# Substitutions in a nanobody against toxin YhaV

The target is toxin YhaV from Planktothrix, possibly one domain of it: MNFLLCNGCKIYFHPAFLGYYNELVSRVKKLESKRNPDEFAKHPEVKLLKSLIRLITEIIPADPTATYFQLHGDLSNYKRVKKMGLEKRHRLFFKYNEDEKEIVILWLGFPRKQGDKKDCYTVFTKMVESGKFPDSFKELVEDSSIGNFEEF

The starting binder is a 123-residue nanobody: QVQLQESGGGLVQAGGSLRLSCTASGRTFLLYTMGWFRQAPGKEREFVATVRAITDGTDYADSVKGRFTISRDNAKNTVYLQMNSLKPEDTAVYYCAASRRLVRRDLSSFDYWGQGTQVTVSS

Folding the sequences together gives this model.
Amino acid sequence: MNFLLCNGCKIYFHPAFLGYYNELVSRVKKLESKRNPDEFAKHPEVKLLKSLIRLITEIIPADPTATYFQLHGDLSNYKRVKKMGLEKRHRLFFKYNEDEKEIVILWLGFPRKQGDKKDCYTVFTKMVESGKFPDSFKELVEDSSIGNFEEF
Amino acid sequence: QVQLQESGGGLVQAGGSLRLSCTASGRTFLLYTMGWFRQAPGKEREFVATVRAITDGTDYADSVKGRFTISRDNAKNTVYLQMNSLKPEDTAVYYCAASRRLVRRDLSSFDYWGQGTQVTVSS
Repeated sequence: MNFLLCNGCKIYFHPAFLGYYNELVSRVKKLESKRNPDEFAKHPEVKLLKSLIRLITEIIPADPTATYFQLHGDLSNYKRVKKMGLEKRHRLFFKYNEDEKEIVILWLGFPRKQGDKKDCYTVFTKMVESGKFPDSFKELVEDSSIGNFEEF
Repeated sequence: QVQLQESGGGLVQAGGSLRLSCTASGRTFLLYTMGWFRQAPGKEREFVATVRAITDGTDYADSVKGRFTISRDNAKNTVYLQMNSLKPEDTAVYYCAASRRLVRRDLSSFDYWGQGTQVTVSS
């Protein structure tokens, strides 16, 4: 119950991600109650939820060390997903500890407003610099949980 | 809450095909992981197939891979199990099951169950 197990990887969720995820799920549940099944399945927020679940449970744990997840420079200790079902400006940030096969899903970055000039890498860098994510992987896991990720 | 009703069971010769259906009542069908389990006389209920909530990802028991296909029809609130190349060892009561979780293969992950439909495969 402390983690989600996928492809031998233990998966945890930082509160920065879980907060957004829980709100998304809540909105999807409201959409389900108001729309027929076909309209529901086509809704952008349902598609986003589908993409997030697939990324977290299938794509990332299949090869967490894949080069297309890697970041460079000041963010080299972190990874992210772009594309793969996400909208063009969305990035799903995570961290991986290969020794323990642990994944922490950190944050879904995207522009909050039309015309927002700050990209998600700038925002994520500020999160890292402010200490939002502990440098120690053990502490990062301790700050994280499975939450209600598996329940709708 | 959801109520599940299976149909499509029957007697079929080995090598034949059969399609099971399970209709779910209620408006929340797409947020359910749907599954099929089966139980032969004197044996434990065992996992057959699932289609995952939201993503529609599928999973199959090794004994049925390549022969059975689970699918979902949103317009009819129905999940299907297409069973091809049937063998006598596929003879069992087949149960439809549902969960509001991203579930795995275990029975305890499923909260709602149908009454079952008999499938008998003759030699």

The site spans a helical surface of the target, including F40, L49 and I53, and its C-terminal tail, F149 to F152. Numbering runs sequentially along each chain, not by an antibody scheme. All structures and binding outcomes here are computed rather than measured.

Each trial makes substitutions in the binder and is compared with the parent sequence, the best design so far.

## Trial 1: L102→I + V103→M

Q: What do you predict for target engagement after L102→I + V103→M?

A: Probably stronger engagement. In CDR3, I102 keeps leucine's packing against target I53, F149, E150 and F152, and its backbone hydrogen bond to E150. V103 has no steady contact, whereas the longer M103 reaches target L4, T57 and E150. That reach may explain the gain, though neither substitution is tested alone. Both enter the parent sequence.

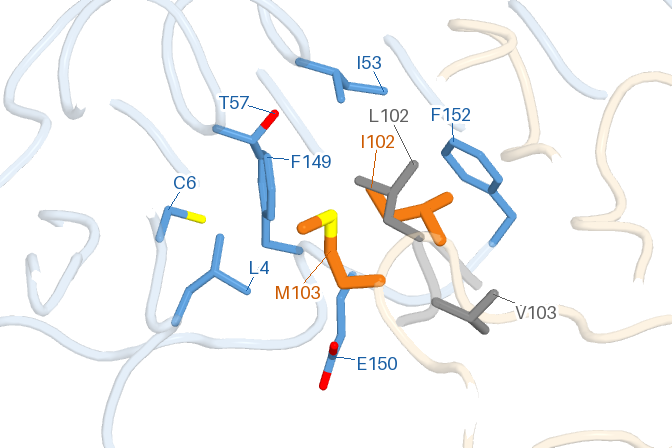
L102→I + V103→M near target L4, I53, T57 and F152, with old side chains gray, new ones orange and target residues blue. The close-ups each come from a single predicted structure, whose polar contacts are dashed; the text follows the consensus of the predictions, so the two can differ.

## Trial 2: L30→Y + R52→L

Q: What does L30→Y + R52→L do to the strength of the complex?

A: It is predicted to weaken it greatly. In CDR1, Y30 retains leucine's contacts with target P37 and F40, trades E32 for A41, and hydrogen-bonds to the P37 backbone. In CDR2, L52 gives up arginine's salt bridge to target E58. Binder L31 and I54 also lose some packing. The pair is dropped.

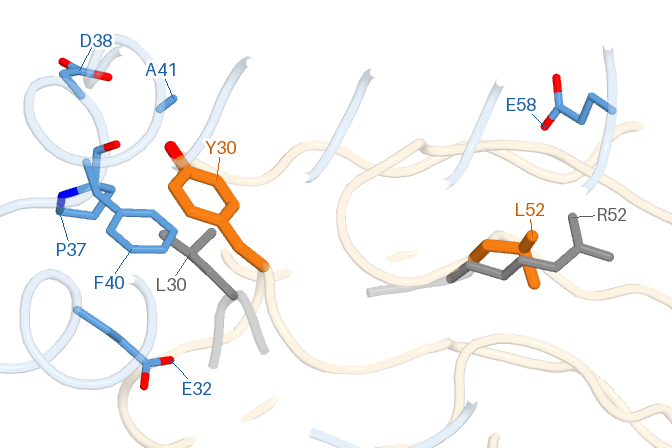
L30→Y + R52→L with target P37, F40, A41 and E58.

## Trial 3: R52→L

Q: How would you characterise the impact of R52→L alone on the bound state?

A: The modelled bound state is about as stable as before. The salt bridge to target E58 disappears with nothing in its place, so it seems dispensable. The loss in trial 2 therefore points to binder Y30, or to the combination. The parent sequence stays.

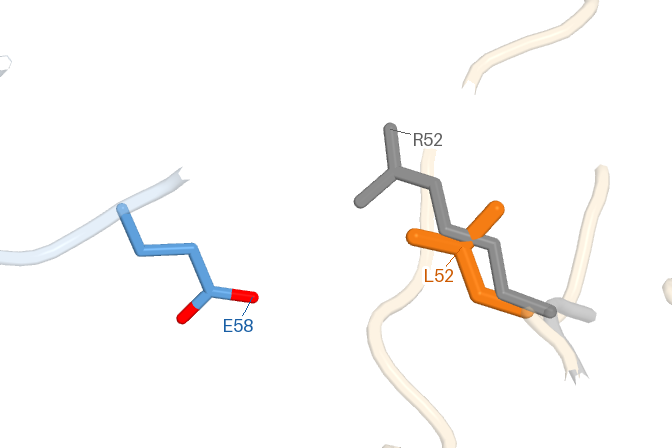
R52→L beside target E58.

## Trial 4: I54→Q

Q: After I54→Q, does binding go up, down or neither?

A: Predicted binding goes far down. I54 in CDR2 nestles among target F40, L49, K50, I53 and F152, and with glutamine no reliable pose emerges. A polar amide probably finds few partners in this greasy hollow. I54 stays.

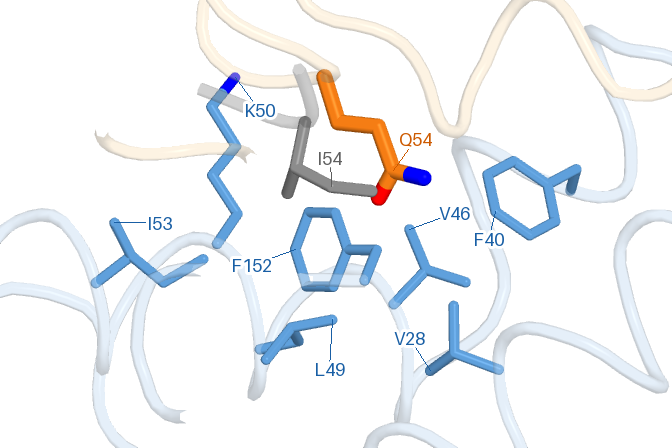
I54→Q laid onto the earlier pose, among target F40, L49, I53 and F152.

## Trial 5: R100→N + R101→I

Q: Does R100→N + R101→I make the binder stickier?

A: No, it is predicted to be far less sticky. In CDR3, R100 makes a backbone hydrogen bond with target F152, and R101 only grazes E150 and E151. The variant has no dependable placement. Removing two positive charges beside an acidic tail may be the cause. Both arginines remain.

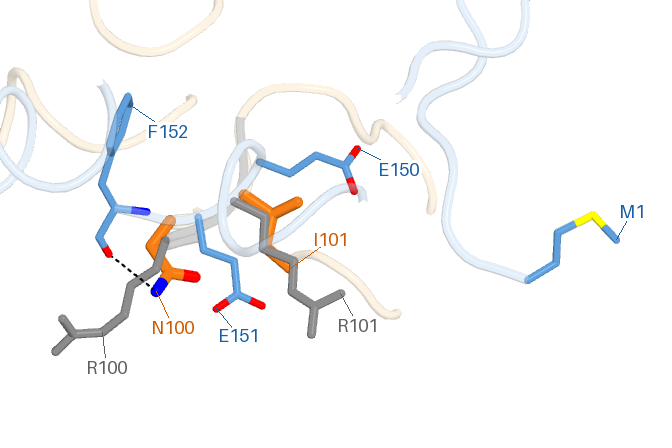
R100→N + R101→I near target E150, E151 and F152.

## Trial 6: I54→W + M103→K

Q: Is I54→W + M103→K a cause for concern?

A: Yes, binding is predicted to worsen sharply, and the pose becomes uncertain. Tryptophan may be too bulky for isoleucine's hollow, while lysine brings a charge to where methionine lies against target L4 and T57. Either could be responsible, and neither is kept.

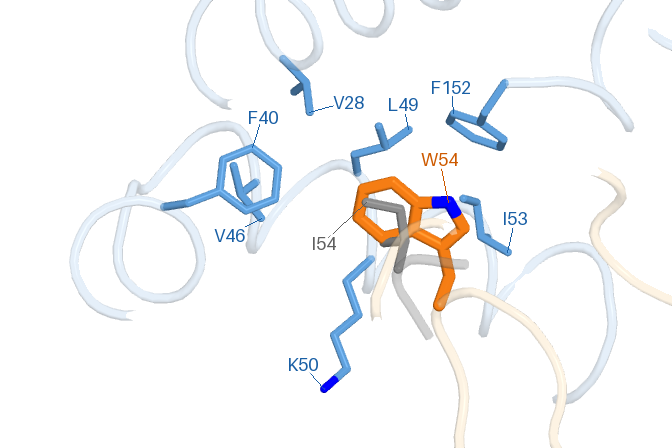
I54→W among target F40, L49, I53 and F152.

## Trial 7: I102→M + R104→I

Q: What consequence do you expect from I102→M + R104→I for engagement?

A: Probably little change. M102 preserves isoleucine's packing and backbone hydrogen bond, suggesting that another sizeable hydrophobic residue can serve. In CDR3, I104 loses only arginine's faint contact with target E150. The parent sequence is unchanged.

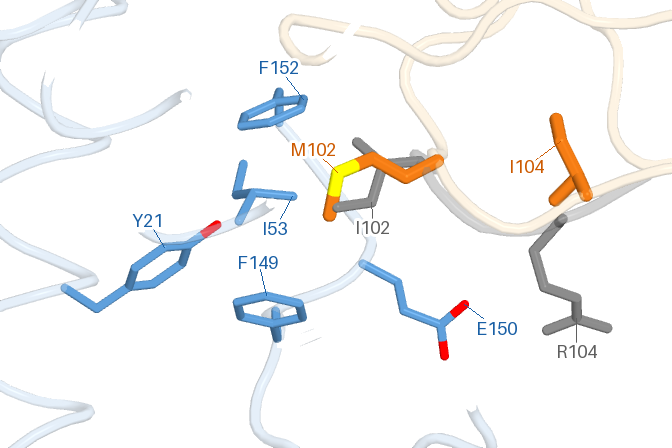
I102→M + R104→I near target I53, F149, E150 and F152.

## Trial 8: R27→K + F29→H

Q: How does R27→K + F29→H affect the strength of the complex?

A: The prediction is a much weaker complex, with no trustworthy pose. Both original CDR1 residues merely brush target E32, and R27 also S33, so contacts do not explain the loss. F29 may support the loop's shape. The pair is discarded.

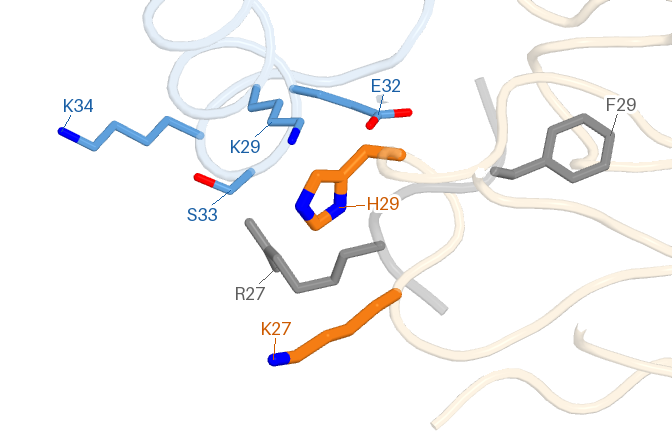
R27→K + F29→H laid onto the earlier pose, near target E32 and S33.

## Trial 9: I102→K

Q: What is the impact of I102→K on the bound state?

A: The modelled bound state is strongly destabilised and cannot be placed with confidence. Isoleucine sits against target I53, F149 and F152, where burying lysine's charge is probably costly despite the glutamates nearby. I102 stays.

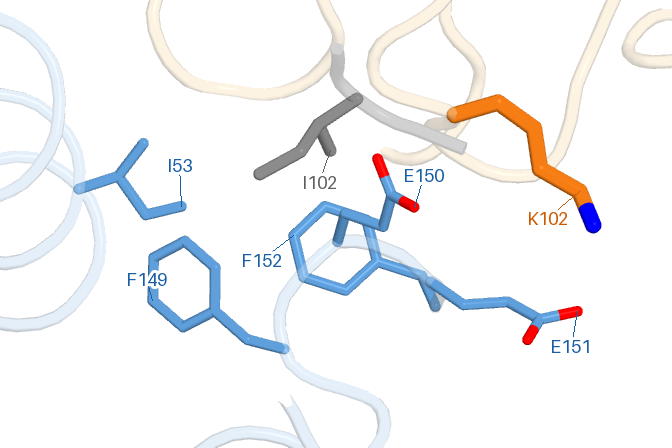
I102→K laid onto the earlier pose, near target I53, F149 and F152.

## Trial 10: L31→Q

Q: Which way does binding move after L31→Q?

A: It falls steeply in the prediction, leaving no clear pose. L31 in CDR1 rests against target K29 and E32. Although both are charged, their side chains have nonpolar stems, which leucine probably covers better than glutamine does. L31 is retained.

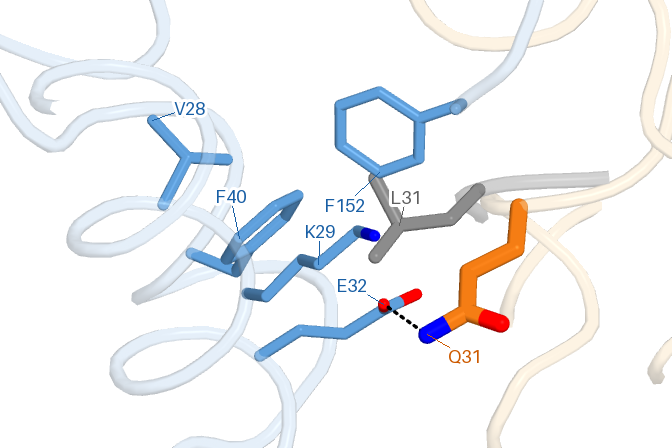
L31→Q near target V28, K29, E32 and F40.

## Trial 11: I102→V + R104→Q

Q: Is the binder stickier with I102→V + R104→Q?

A: No, it is expected to be much less sticky. V102 keeps the backbone hydrogen bond to target E150 but packs only against F152, losing I53 and F149. Q104, like arginine, just skims E150. Valine's shorter reach is the likelier cause, though it is not isolated. Neither is adopted.

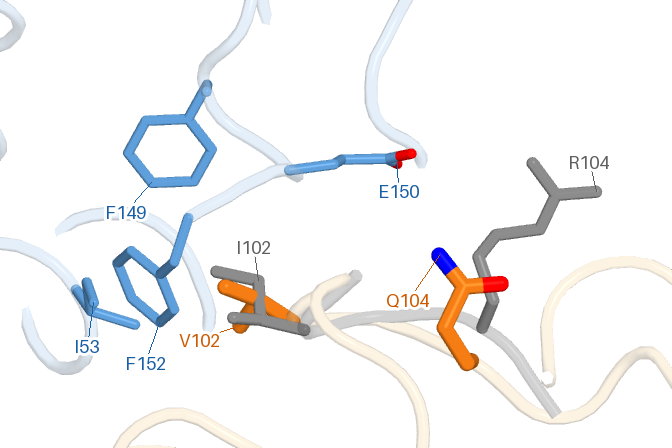
I102→V + R104→Q near target I53, F149, E150 and F152.

## Trial 12: L30→Y + A53→I

Q: Should we worry about L30→Y + A53→I?

A: No, it is predicted to enhance binding. Y30 exchanges leucine's contacts with target E32 and P37 for A41 and V46, keeping F40. In CDR2, the binder's new I53 loses alanine's contact with target F152 and makes no steady replacement. Meanwhile, binder L31 gains target V28 and F40, and binder R100 forms a salt bridge to target E32.

Tyrosine sits differently than in trial 2, so the isoleucine may act indirectly, through loop positioning. Both join the parent sequence.

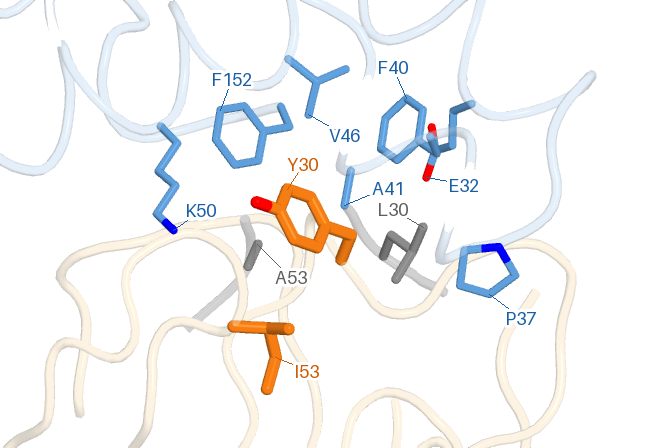
L30→Y + A53→I near target F40, A41, V46 and F152.

## Trial 13: R27→E + R104→Y

Q: What do you predict for engagement after R27→E + R104→Y?

A: Probably weaker engagement. E27 loses arginine's packing and hydrogen bond at target S33, and Y104 loses the light touch on E150. Negative charge may be unwelcome near target E32, but the two effects cannot be separated. The parent sequence stands.

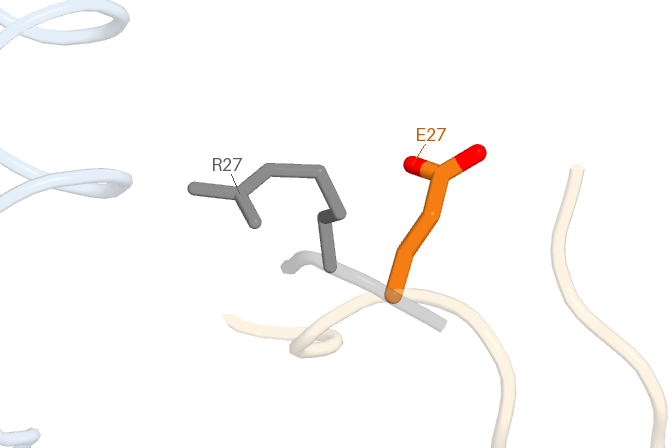
R27→E with the old binder laid onto the new pose, and no target residue close enough to be drawn.

## Trial 14: R52→L

Q: What does R52→L do to the complex in this parent sequence?

A: It is predicted to strengthen it. The salt bridge to target E58 gives way to glancing contacts with target I53 and F152, too slight to explain the gain clearly. L52 is carried forward.

This substitution is neutral in trial 3, so context matters. The design also differs from the trial 2 variant only by A53→I, which shows that the binder's I53 is what makes Y30 and L52 favorable together in these predictions.

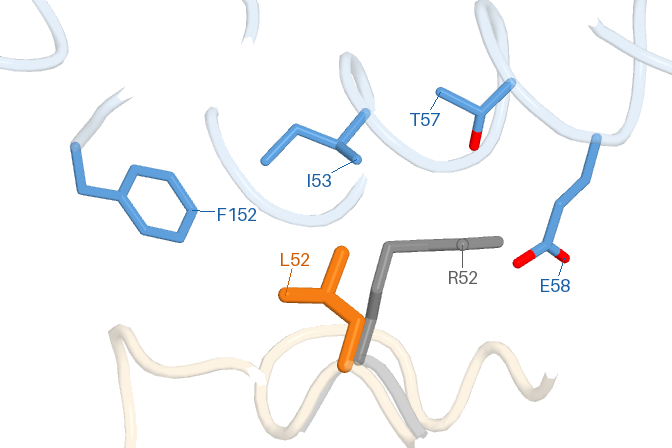
R52→L near target I53, E58 and F152.

## Trial 15: L31→R

Q: How would you describe the effect of L31→R on the bound state?

A: It is greatly destabilised in the model. Leucine contacts target V28, K29, E32, F40 and F152, but arginine packs only against F152. It forms a salt bridge with target E32, yet lies near the positive K29, and binder R100 loses its own bridge to E32. As with glutamine, polarity seems a poor substitute for packing. L31 stays.

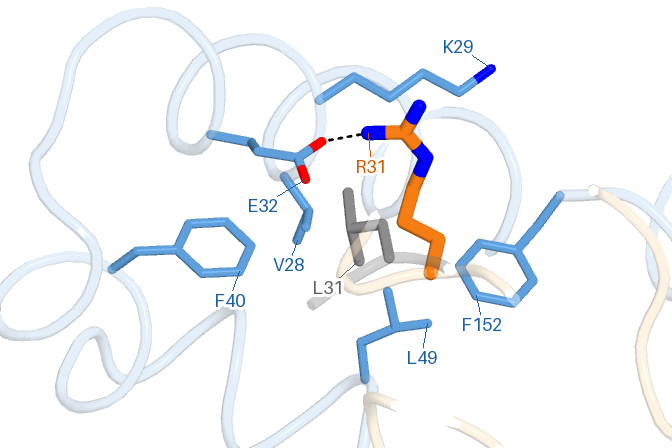
L31→R among target V28, K29, E32, F40 and F152.

## Trial 16: Y30→M + T55→D

Q: After Y30→M + T55→D, does binding rise, fall or stay level?

A: Predicted binding falls a long way, and no convincing pose remains. Methionine removes the ring lying on target F40, A41 and V46. In CDR2, aspartate replaces a threonine that packs against target K50, I53 and R54, and may pack poorly despite the positive neighbors. Neither is kept.

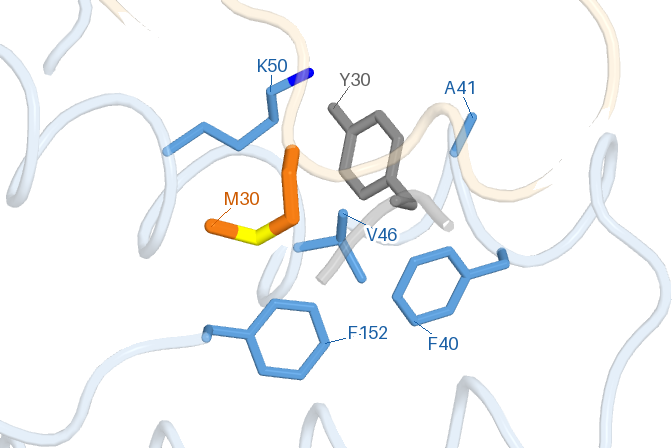
Y30→M near target F40, A41 and V46.

## Trial 17: L52→F + I102→L

Q: Does L52→F + I102→L add stickiness?

A: No, the binder is modelled as far less sticky. F52 packs more fully against target I53 and F152, but L102 loses target F149, and binder Y30 and L31 lose target V46 and F40, respectively. Leucine reaches F149 in the starting design, so the new ring may be displacing its neighbors. The pair is dropped.

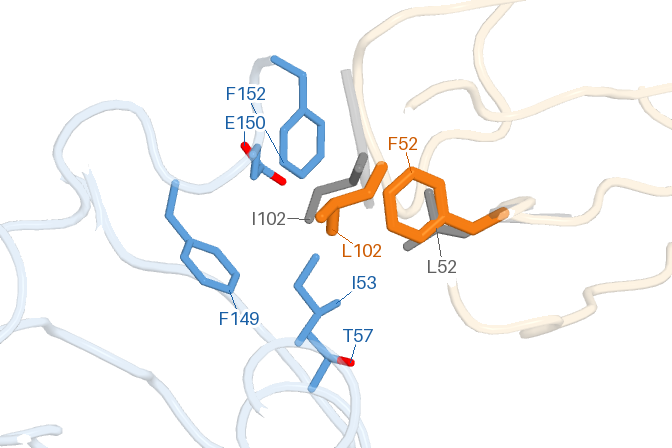
L52→F + I102→L near target I53, F149 and F152.

## Trial 18: Y30→R + R100→Y

Q: Is Y30→R + R100→Y anything to worry about?

A: Yes, binding is predicted to be much worse. R30 abandons target F40, A41 and V46 and sits near the like-charged K29. Y100 loses both the salt bridge to target E32 and the backbone hydrogen bond with F152. Both losses plausibly contribute, and the parent sequence stays.

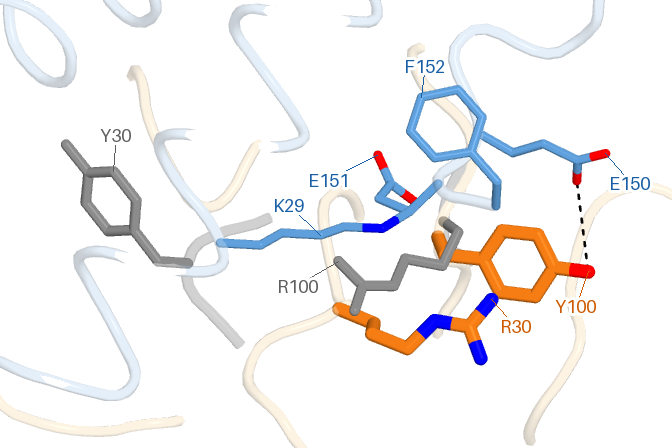
Y30→R + R100→Y near target K29 and F152, with the old binder laid onto the new pose.

## The overall best design

The best design comes from trial 14 and carries L30→Y + R52→L + A53→I + L102→I + V103→M. Its modelled interface is confident, and it is predicted to bind far better than the start.

Its sequence is: QVQLQESGGGLVQAGGSLRLSCTASGRTFYLYTMGWFRQAPGKEREFVATVLIITDGTDYADSVKGRFTISRDNAKNTVYLQMNSLKPEDTAVYYCAASRRIMRRDLSSFDYWGQGTQVTVSS

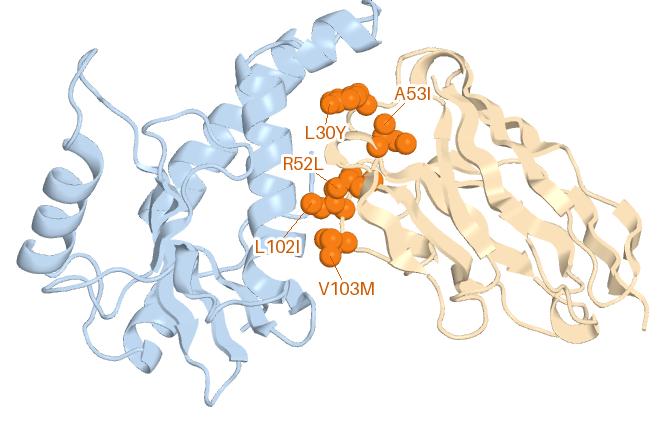
The final complex, with the target pale blue, the binder pale orange and side chains that differ from the start as orange spheres.

## What this target wants from a binder

The predictions favor well-fitted hydrophobic side chains. Binder L31 and I54 cover the helical surface around target F40 and L49, flanked by binder Y30 and T55. Tyrosine at 30 and leucine at 52 are favored when binder position 53 is isoleucine.

At the target's tail, the predictions favor isoleucine or possibly methionine at binder position 102, with backbone hydrogen bonds from binder positions 100 and 102 to target F152 and E150. Binder M103 extends the packing to target L4 and T57. Binder R100 supplies a salt bridge to target E32, while the bridge to target E58 appears unnecessary.

The predictions argue against the polar or charged replacements tried at binder positions 31, 54 and 102. Less certainly, because these come from paired substitutions, they disfavor large rings at 52 or 54, valine at 102, arginine at 30, and changes to R27, F29, T55 or the R100–R101 pair.